# A helical minibinder against an EthD domain

A tyrosine on one helix of the target marks the site, with small hydrophobic side chains nearby and charged residues around them. The target is an EthD domain-containing protein from Hyphomicrobiales, and the binder is an 89-residue minibinder. All structures and binding effects described here come from computation, not from laboratory measurement.

Target sequence: MIKHISFIKRHANVSREEFRKYWEEVHAPLVREALPTLKKYVGNFTIEEDKENNWGLETRGNVLDCDLVVELHFDSIADMHKSMQGPGWLNDKRRASSSTVIDYKVMQMVITEVVDIPLK

Starting binder: MDEIYEFFEDLFEEILFLFNEIIKYYEEKGEKEKEKFYKVLKEFFESQFKRFYKEYKNGELDPEKIEFYYNLFQGFKVMVEEEAPYVKL

The two are predicted to dock like this:
């Protein structure tokens, strides 16, 4: 199991409420249709409370300034490439749905291998 | 007369026409999910034009903001034009 993880900042002219509604109602449906090998799709909206102090916890670094962390789960890198090099992902409508709300100048992404640690 | 504002107003009217035709088509077909999709997209589109207009009136449009709005409205245009053949425009 692998994850394609994106760290997304909205355009400055978009409110968080507008961004969330658009992402859930417009963008996510297009992404879901565009990735036939996708196994799971998760959006993690950041919580703005106490960003500077991270709820008063002493943390191991700075709080990341982003609006949403998107997880795209695939069985393998090969399956991910099959979807992302396919016609659905390269479609102009899906691409436009991203550029209308996402600040690509600051967007970051990683591809990760999942290791589950059992809890007792 | 501000040629930049007129350009964006003409572009807005063009895109708005397509939104309304697409929404009307899906309403008549009873396709509730697609109707909702385009209504939400239209709301966002209209909200962005209102912000553009406010910034224009306040003299806040620098070249970087003009480029941002141009790309934004071209993105909306792409989205509605991709749908237009399917709704008989």
């Amino acid at each position: 199991m692998i994850k394609h993880i994106s760290f997304i900042k909205r355009h400055a002219n978009v409110s968080r409420e507008e961004f969330r509604k658009y992402w859930e109602e417009v963008h996510a449906p297009l992404v879901r249709e565009a990735l036939p090998t996708l196994k799971k799709y998760v959006g993690n909206f950041t919580i703005e409370e106490d960003k500077e102090n991270n709820w008063g916890l002493e943390t191991r670094g700075n709080v990341l300034d982003c609006d949403l962390v998107v997880e795209l789960h695939f069985d393998s890198i090969a399956d991910m490439h099959k979807s992302m090099q396919g016609p659905g992902w390269l479609n102009d409508k899906r691409r436009a749905s991203s550029s209308t709300v996402i600040d690509y100048k600051v967007m970051q992404m990683v591809i990760t291998e999942v290791v589950d640690i059992p809890l007792k | 007369m501000d040629e930049i504002y007129e350009f964006f107003e003409d572009l807005f009217e063009e895109i708005l026409f397509l939104f309304n035709e697409i929404i009307k088509y899906y309403e008549e077909k009873g396709e509730k999910e697609k109707e909702k999709f385009y209504k939400v997209l239209k709301e966002f589109f209209e909200s962005q034009f209102k912000r553009f207009y406010k910034e224009y009136k306040n003299g806040e449009l620098d070249p970087e903001k003009i480029e941002f709005y141009y790309n934004l409205f071209q993105g909306f245009k792409v989205m509605v034009e991709e749908e237009a053949p399917y709704v008989k425009l």

The tyrosine is the target's Y22. Binder helix 2 runs along the target helix that carries it, while binder helix 3 reaches from the target's H11 and N13 loop to a helix spanning D92 to V101. Mutations are always in the binder. Each variant is built on, and compared with, the best design so far, called the reference.

## Aromatic residues of helix 2 and their neighbors

The predicted effect of F37->K with V78->Y is strongly unfavorable for binding. In the reference, F37 of helix 2 rests on the target's V26 and L30, and V78 of helix 3 on its D92 and A96. The variant has no reliable docked arrangement. A charge on a nonpolar patch or a ring in a tight space could be responsible, and the pair cannot distinguish them.

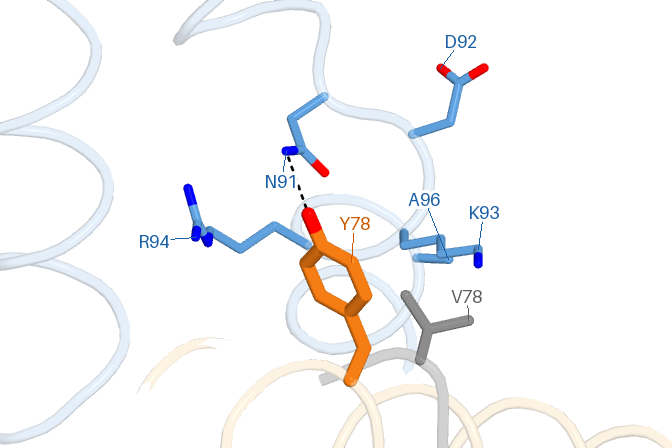
V78->Y near target D92, K93 and A96, with the old side chain gray, the new one orange and target residues blue, as in all close-ups. Each close-up shows one of several predicted models, with close polar atoms joined by dashes; the discussion ignores those that don't recur across predictions.

In the presence of F44->V and F68->P, predicted binding is diminished, and the binder's placement becomes uncertain. F44 ordinarily nestles among the target's V14, E18, Y22, T100 and V101, while F68 of helix 3 lies against its H11 and N13. Valine probably underfills the first site, and proline may distort the helix at the second.

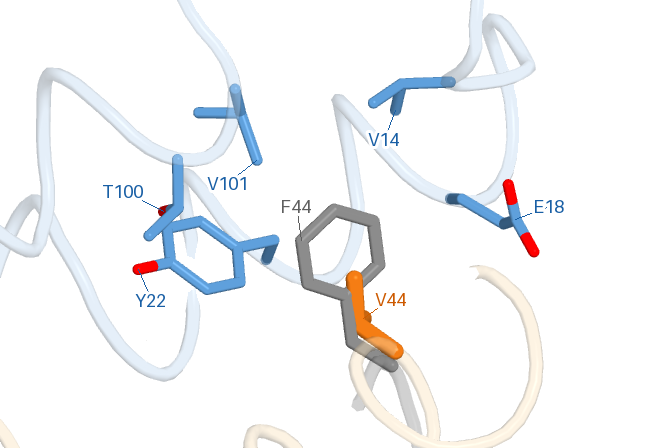
F44->V with target V14, E18, Y22, T100 and V101.

Taken together, F37->I and E82->K appear binding-neutral in the model and are not kept. I37 still touches the target's V26 but trades L30 for P29. On helix 3, K82 lies against target D92 and K93, removing the like-charge pairing of E82 with D92. Elsewhere, binder E33 gains a salt bridge to target R32, while the links from binder Y38 to target K93 and binder E64 to target K105 disappear. Gains and losses may cancel.

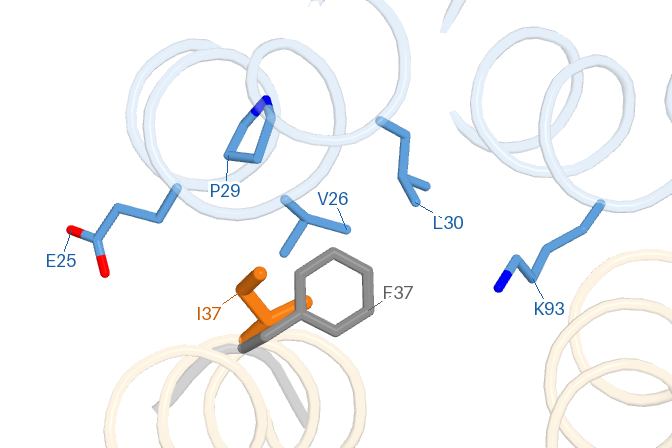
F37->I with target V26, P29 and L30.

## The charged and polar rim

Predicted binding under K36->R is improved, and this variant becomes the reference. Both side chains reach from helix 2 to form a salt bridge with the target's E25. Arginine's flat guanidinium group offers more ways to hydrogen-bond a carboxylate, which may explain the gain. It comes despite the loss of a hydrogen bond between binder Y69 and target N13.

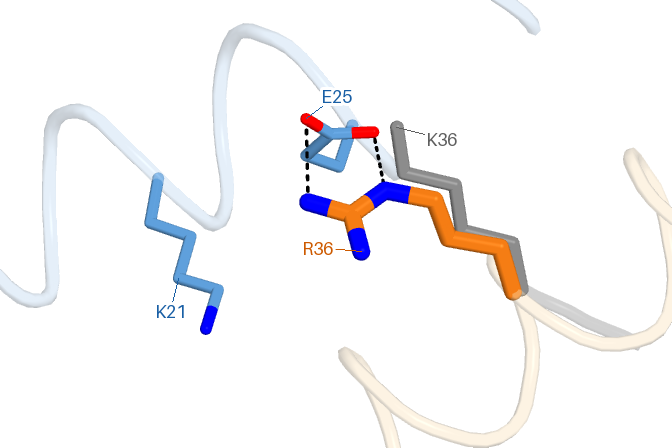
K36->R with target K21 and E25.

Relative to the new reference, E43->P with M79->F is predicted to be far worse, with no dependable binding geometry. E43 had formed a salt bridge with the target's K21, and M79 had lain across its K93, A96 and S97. Proline removes a charge and a backbone hydrogen-bond donor from helix 2, while phenylalanine puts a rigid ring in place of a flexible chain on helix 3. Either could be costly.

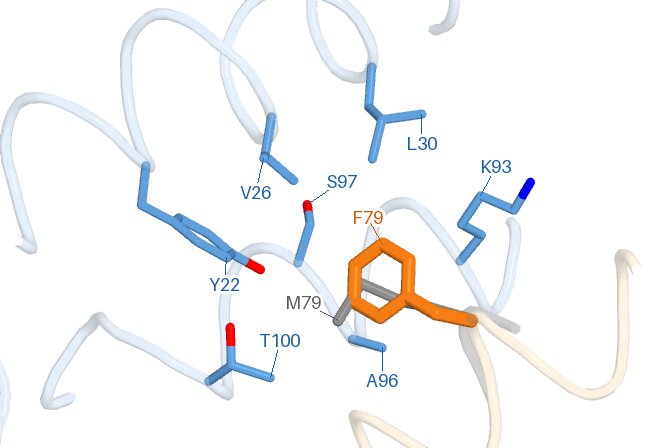
M79->F with target Y22, K93, A96 and S97.

Against the target, R36->I with F68->G makes for a much worse predicted binder. The salt bridge to target E25 and the packing on target H11 and N13 both vanish, and neither replacement finds a lasting partner. Binder Q48 also loses its hydrogen bond to N13. The binder seems to loosen in separate regions, and glycine may additionally weaken helix 3.

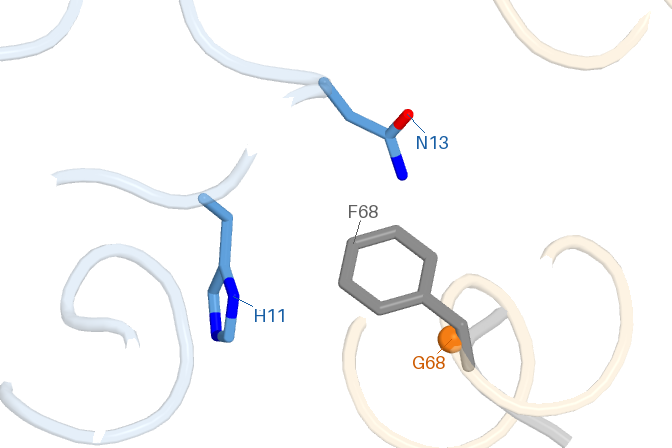
F68->G with target H11 and N13.

The computed effect of Q48->L is strongly unfavorable for binding. Q48, on helix 2, hydrogen-bonds to the target's N13 in the reference, and with leucine the model cannot settle on a complex. Leucine has no polar group to offer this loop, although a lost hydrogen bond seems too little to explain the whole effect.

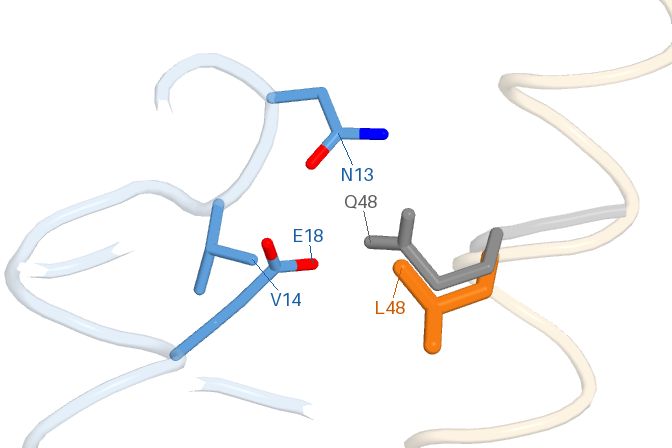
Q48->L with target N13, V14 and E18.

With R36->L and E82->L present, modelled binding is greatly diminished. L36 only grazes the target's E25, where arginine made a salt bridge. L82 sheds the acidic charge and packs against target D92 and K93. Binder Y69 regains its bond to target N13, but Q48 loses its own, and binder M79 leaves target K93. Both variants with a hydrophobic residue at 36 fare badly, suggesting that the charge matters, though neither isolates it.

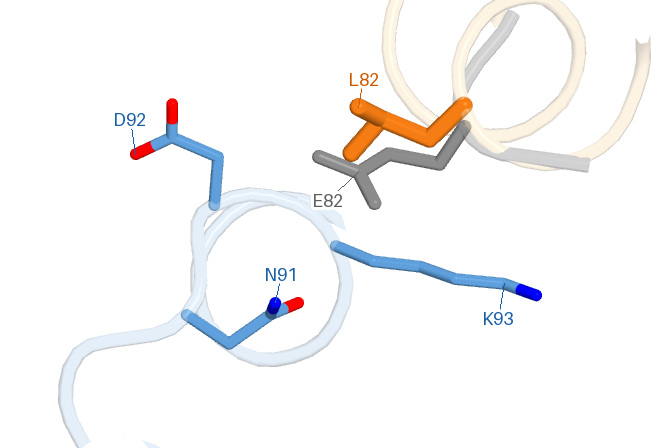
E82->L with target N91, D92 and K93.

## Helix 3 and the surface around target A96

Taken on its own, V78->E is predicted to disfavor binding. Valine sits against the target's D92 and A96, whereas glutamate hardly reaches either. Binder E82 also ceases to lie close to D92. An added carboxylate is probably repelled by that aspartate, and it is a poor partner for the methyl group of A96.

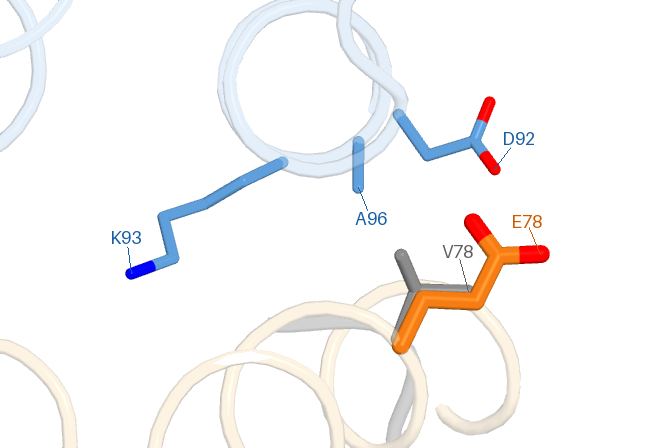
V78->E with target D92, K93 and A96.

Binding under F68->S and E82->N is predicted to be impaired. S68 gives up the target's H11 and merely brushes N13, while N82 stays on target K93 without the like charge near D92. Binder Q48 and R51 add contacts with N13, but binder M79 slips off K93. Once again, a variant that removes the apparent repulsion at 82 brings no net benefit, although its companion mutation could mask one.

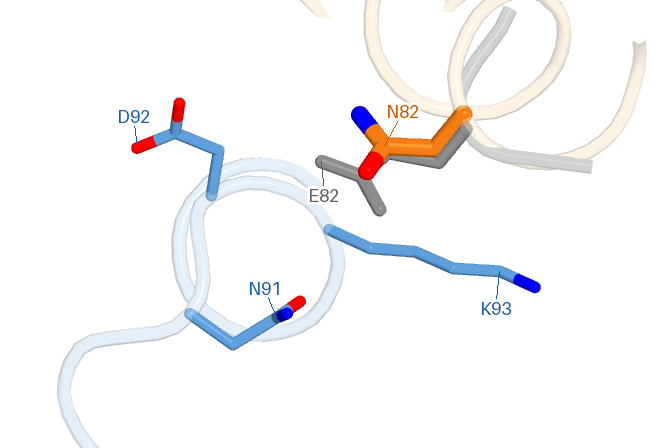
E82->N with target N91, D92 and K93.

Compared with the reference, M79->Q is computed to be worse. Glutamine keeps the packing on target A96 and S97, loses that on K93, and adds hydrogen bonds to target Y22 and T100. New hydrogen bonds need not mean a net gain, since an amide must give up water to enter an interface. Methionine's flexible, nonpolar chain probably suits this space better.

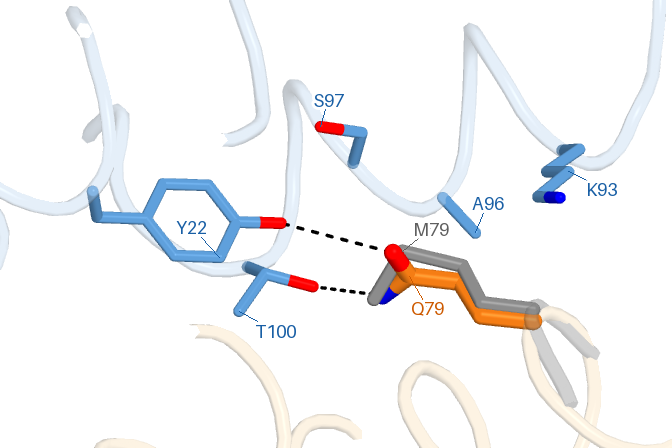
M79->Q with target Y22, K93, A96, S97 and T100.

Against the target, G75->N with F76->L makes for a far better predicted binder, and both mutations enter the reference. G75 had only skimmed the target's A96 and T100, and F76 had scarcely met T100. Now N75 packs against A96 and L76 against T100. Binder F37 gains target K93 and binder Y69 bonds to target N13, while binder L72 leaves T100 and Q48 loses its bond to N13. Filling the gap at glycine and trimming the adjacent ring may seat helix 3 more closely, but the credit belongs to the pair.

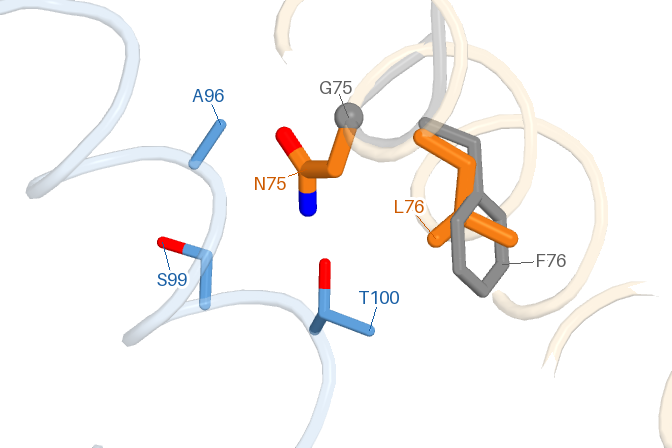
G75->N and F76->L with target A96, S99 and T100.

The predicted effect of N75->L with M79->W is strongly unfavorable. L75 still meets the target's A96, while W79 keeps K93 and S97, gives up A96 and extends to L30. Binder F37 and Y38 both lose target K93, and L72 replaces L76 on target T100. The large indole may displace its neighbors, though the leucine's share is unknown.

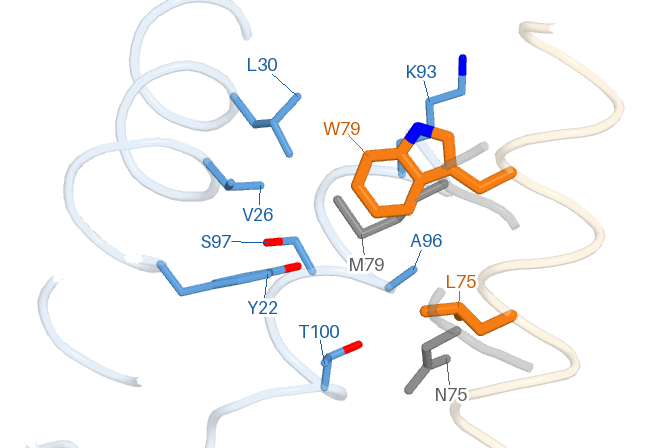
M79->W and N75->L with target Y22, L30, K93, A96, S97 and T100.

## The patch at target V26

In the presence of F37->Q and L41->A, predicted binding is enhanced, and both are carried forward. F37 had covered the target's V26, L30 and K93. Q37 packs only on V26 but also hydrogen-bonds to its backbone. A41 retains V26 and gives up leucine's contact with target Y22.

Around them, binder K34 gains a salt bridge to target E33, F44 gains packing on target E18, and N75 reaches target S99. Binder Y38 and M79 lose their contacts with target K93, and Y69 its bond to target N13. The smaller side chains may let helix 2 settle differently, but their separate contributions are unresolved.

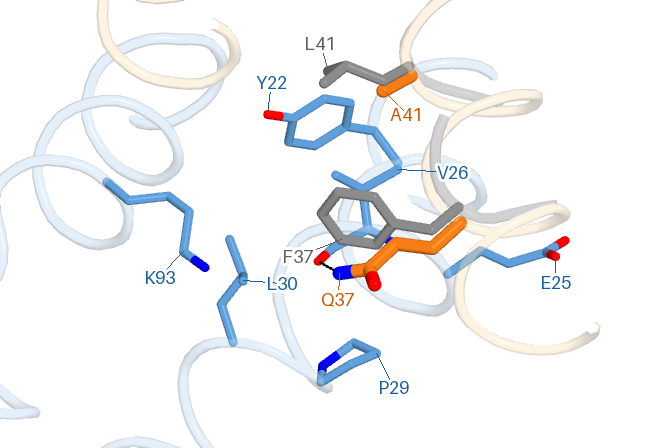
F37->Q and L41->A with target Y22, V26, L30 and K93.

## The loop at target N13

By itself, F68->L appears binding-neutral in the model, so F68 stays. Leucine gives up the ring's packing on target H11 and N13, and only lightly meets A12 and N13. Binder Q48 and Y69 pick up contacts with N13, and binder E83 packs against target K93. In this background the ring seems dispensable, perhaps because other residues compensate.

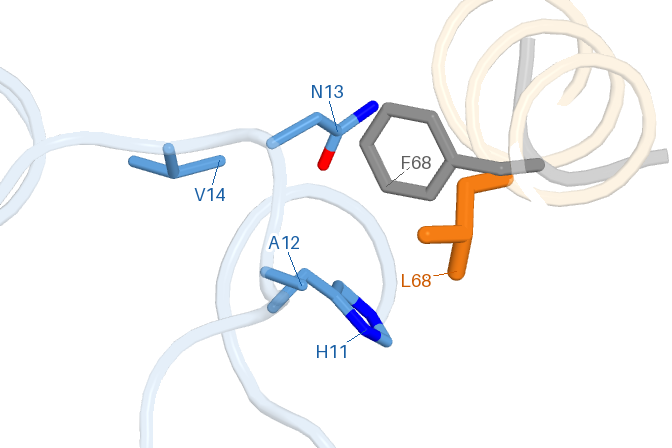
F68->L with target H11, A12 and N13.

Predicted binding under Q48->L, now applied to the updated reference, is impaired. Here Q48 is only in marginal contact with target N13 and E18, and leucine holds no contact at all. Binder S47 loses its hydrogen bond to E18, although N75 gains one to the backbone of target S99. Leucine is thus disfavored in both backgrounds, perhaps because glutamine supports the surrounding polar network even without a direct bond.

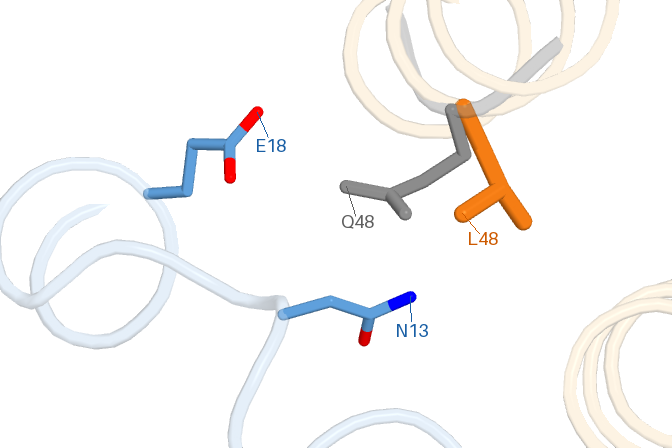
Q48->L with target N13 and E18.

Set against the reference, K65->L with F68->N is predicted to be about equivalent and is not adopted. K65, on helix 3, had no persistent target partner, and L65 just brushes target A12. N68 exchanges the packing on H11 and N13 for a faint touch on A12 and N13, while binder Y69 settles against N13. This edge of the interface again appears tolerant.

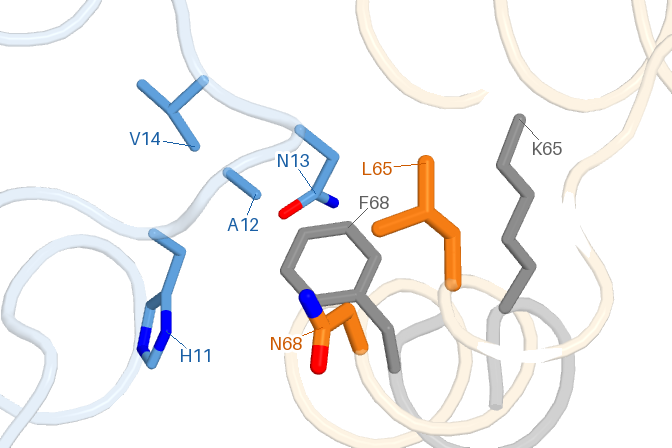
F68->N and K65->L with target H11, A12 and N13.

## Helix 3 from target D92 to T100

Against the target, V78->I makes for an essentially unchanged predicted binder, and valine is retained. Isoleucine packs on the same target residues, D92 and A96, while binder N75 loses its packing on target T100. The site seems to accommodate a slightly larger branched side chain without rewarding it.

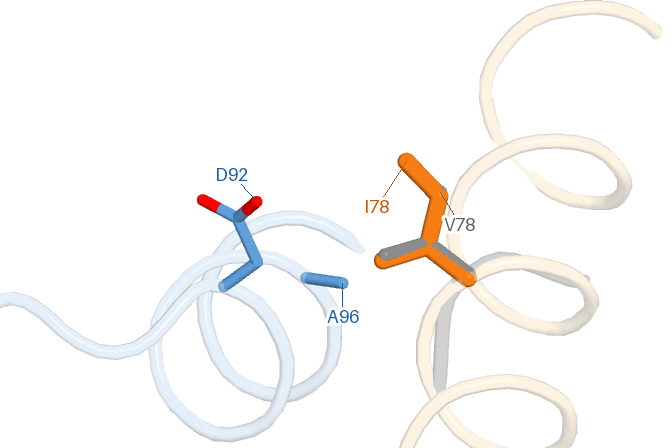
V78->I with target D92 and A96.

The modelled effect of Y38->G with L76->R is strongly unfavorable for binding. Y38, on helix 2, had only a glancing contact with target K93, and glycine has none. R76 abandons leucine's place on target T100 to pack against and hydrogen-bond with target Y22. Binder M79 gains target K93 and A96, but Q37 loses its bond to the V26 backbone and N75 leaves S99 and T100. A partly buried charge, a helix weakened by glycine, or both may underlie the loss.

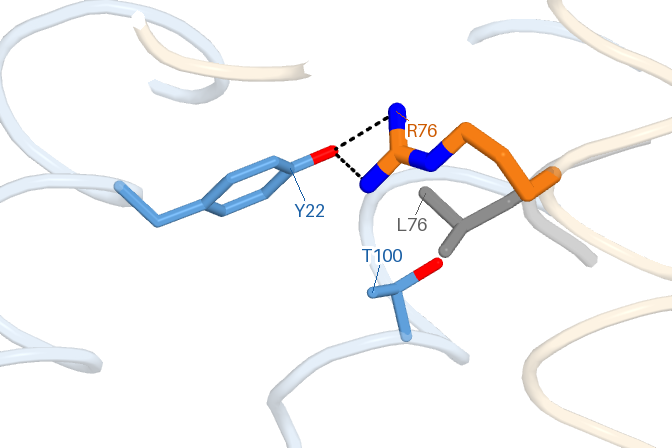
L76->R with target Y22 and T100.

## What the target wants from a binder

The best design overall carries K36->R, F37->Q, L41->A, G75->N and F76->L. It is predicted to bind far better than the starting design, with a confidently modelled interface.

Final binder: MDEIYEFFEDLFEEILFLFNEIIKYYEEKGEKEKERQYKVAKEFFESQFKRFYKEYKNGELDPEKIEFYYNLFQNLKVMVEEEAPYVKL

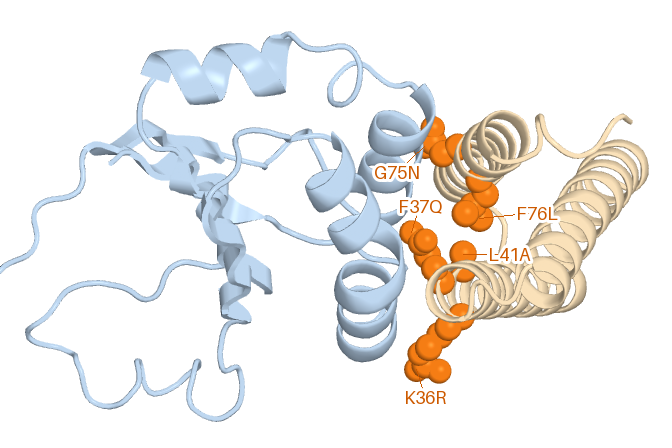
The whole final complex, with the target pale blue, the binder pale orange and side chains that differ from the start as orange spheres.

On helix 2, the predictions favor a nonpolar center with polar flanks. F44 sits among the target's V14, Y22, T100 and V101, with V40 alongside on V26, although the need for a ring at 44 is never tested alone. Glutamine at 37 and alanine at 41 are favored together against V26. Arginine is preferred to lysine at 36, opposite target E25. The rim also pairs binder K34 with target E33, E43 with K21, and S47 and R51 with E18, and position 48 prefers glutamine to leucine.

On helix 3, the predictions favor moderate sizes: N75 and L76 together against the target's A96 to T100 stretch, valine or isoleucine at 78, and methionine at 79. Binder E83 supplies a salt bridge to target K93. Position 68 accepts leucine or asparagine in the improved background, and no variant that changes E82 does better than its reference.

The clearest things to avoid, according to the model, are glutamate at 78, glutamine at 79 and leucine at 48. Paired mutations also argue, less directly, against hydrophobic residues at 36, large rings at 78 or 79, arginine at 76, and new prolines or glycines in the helices.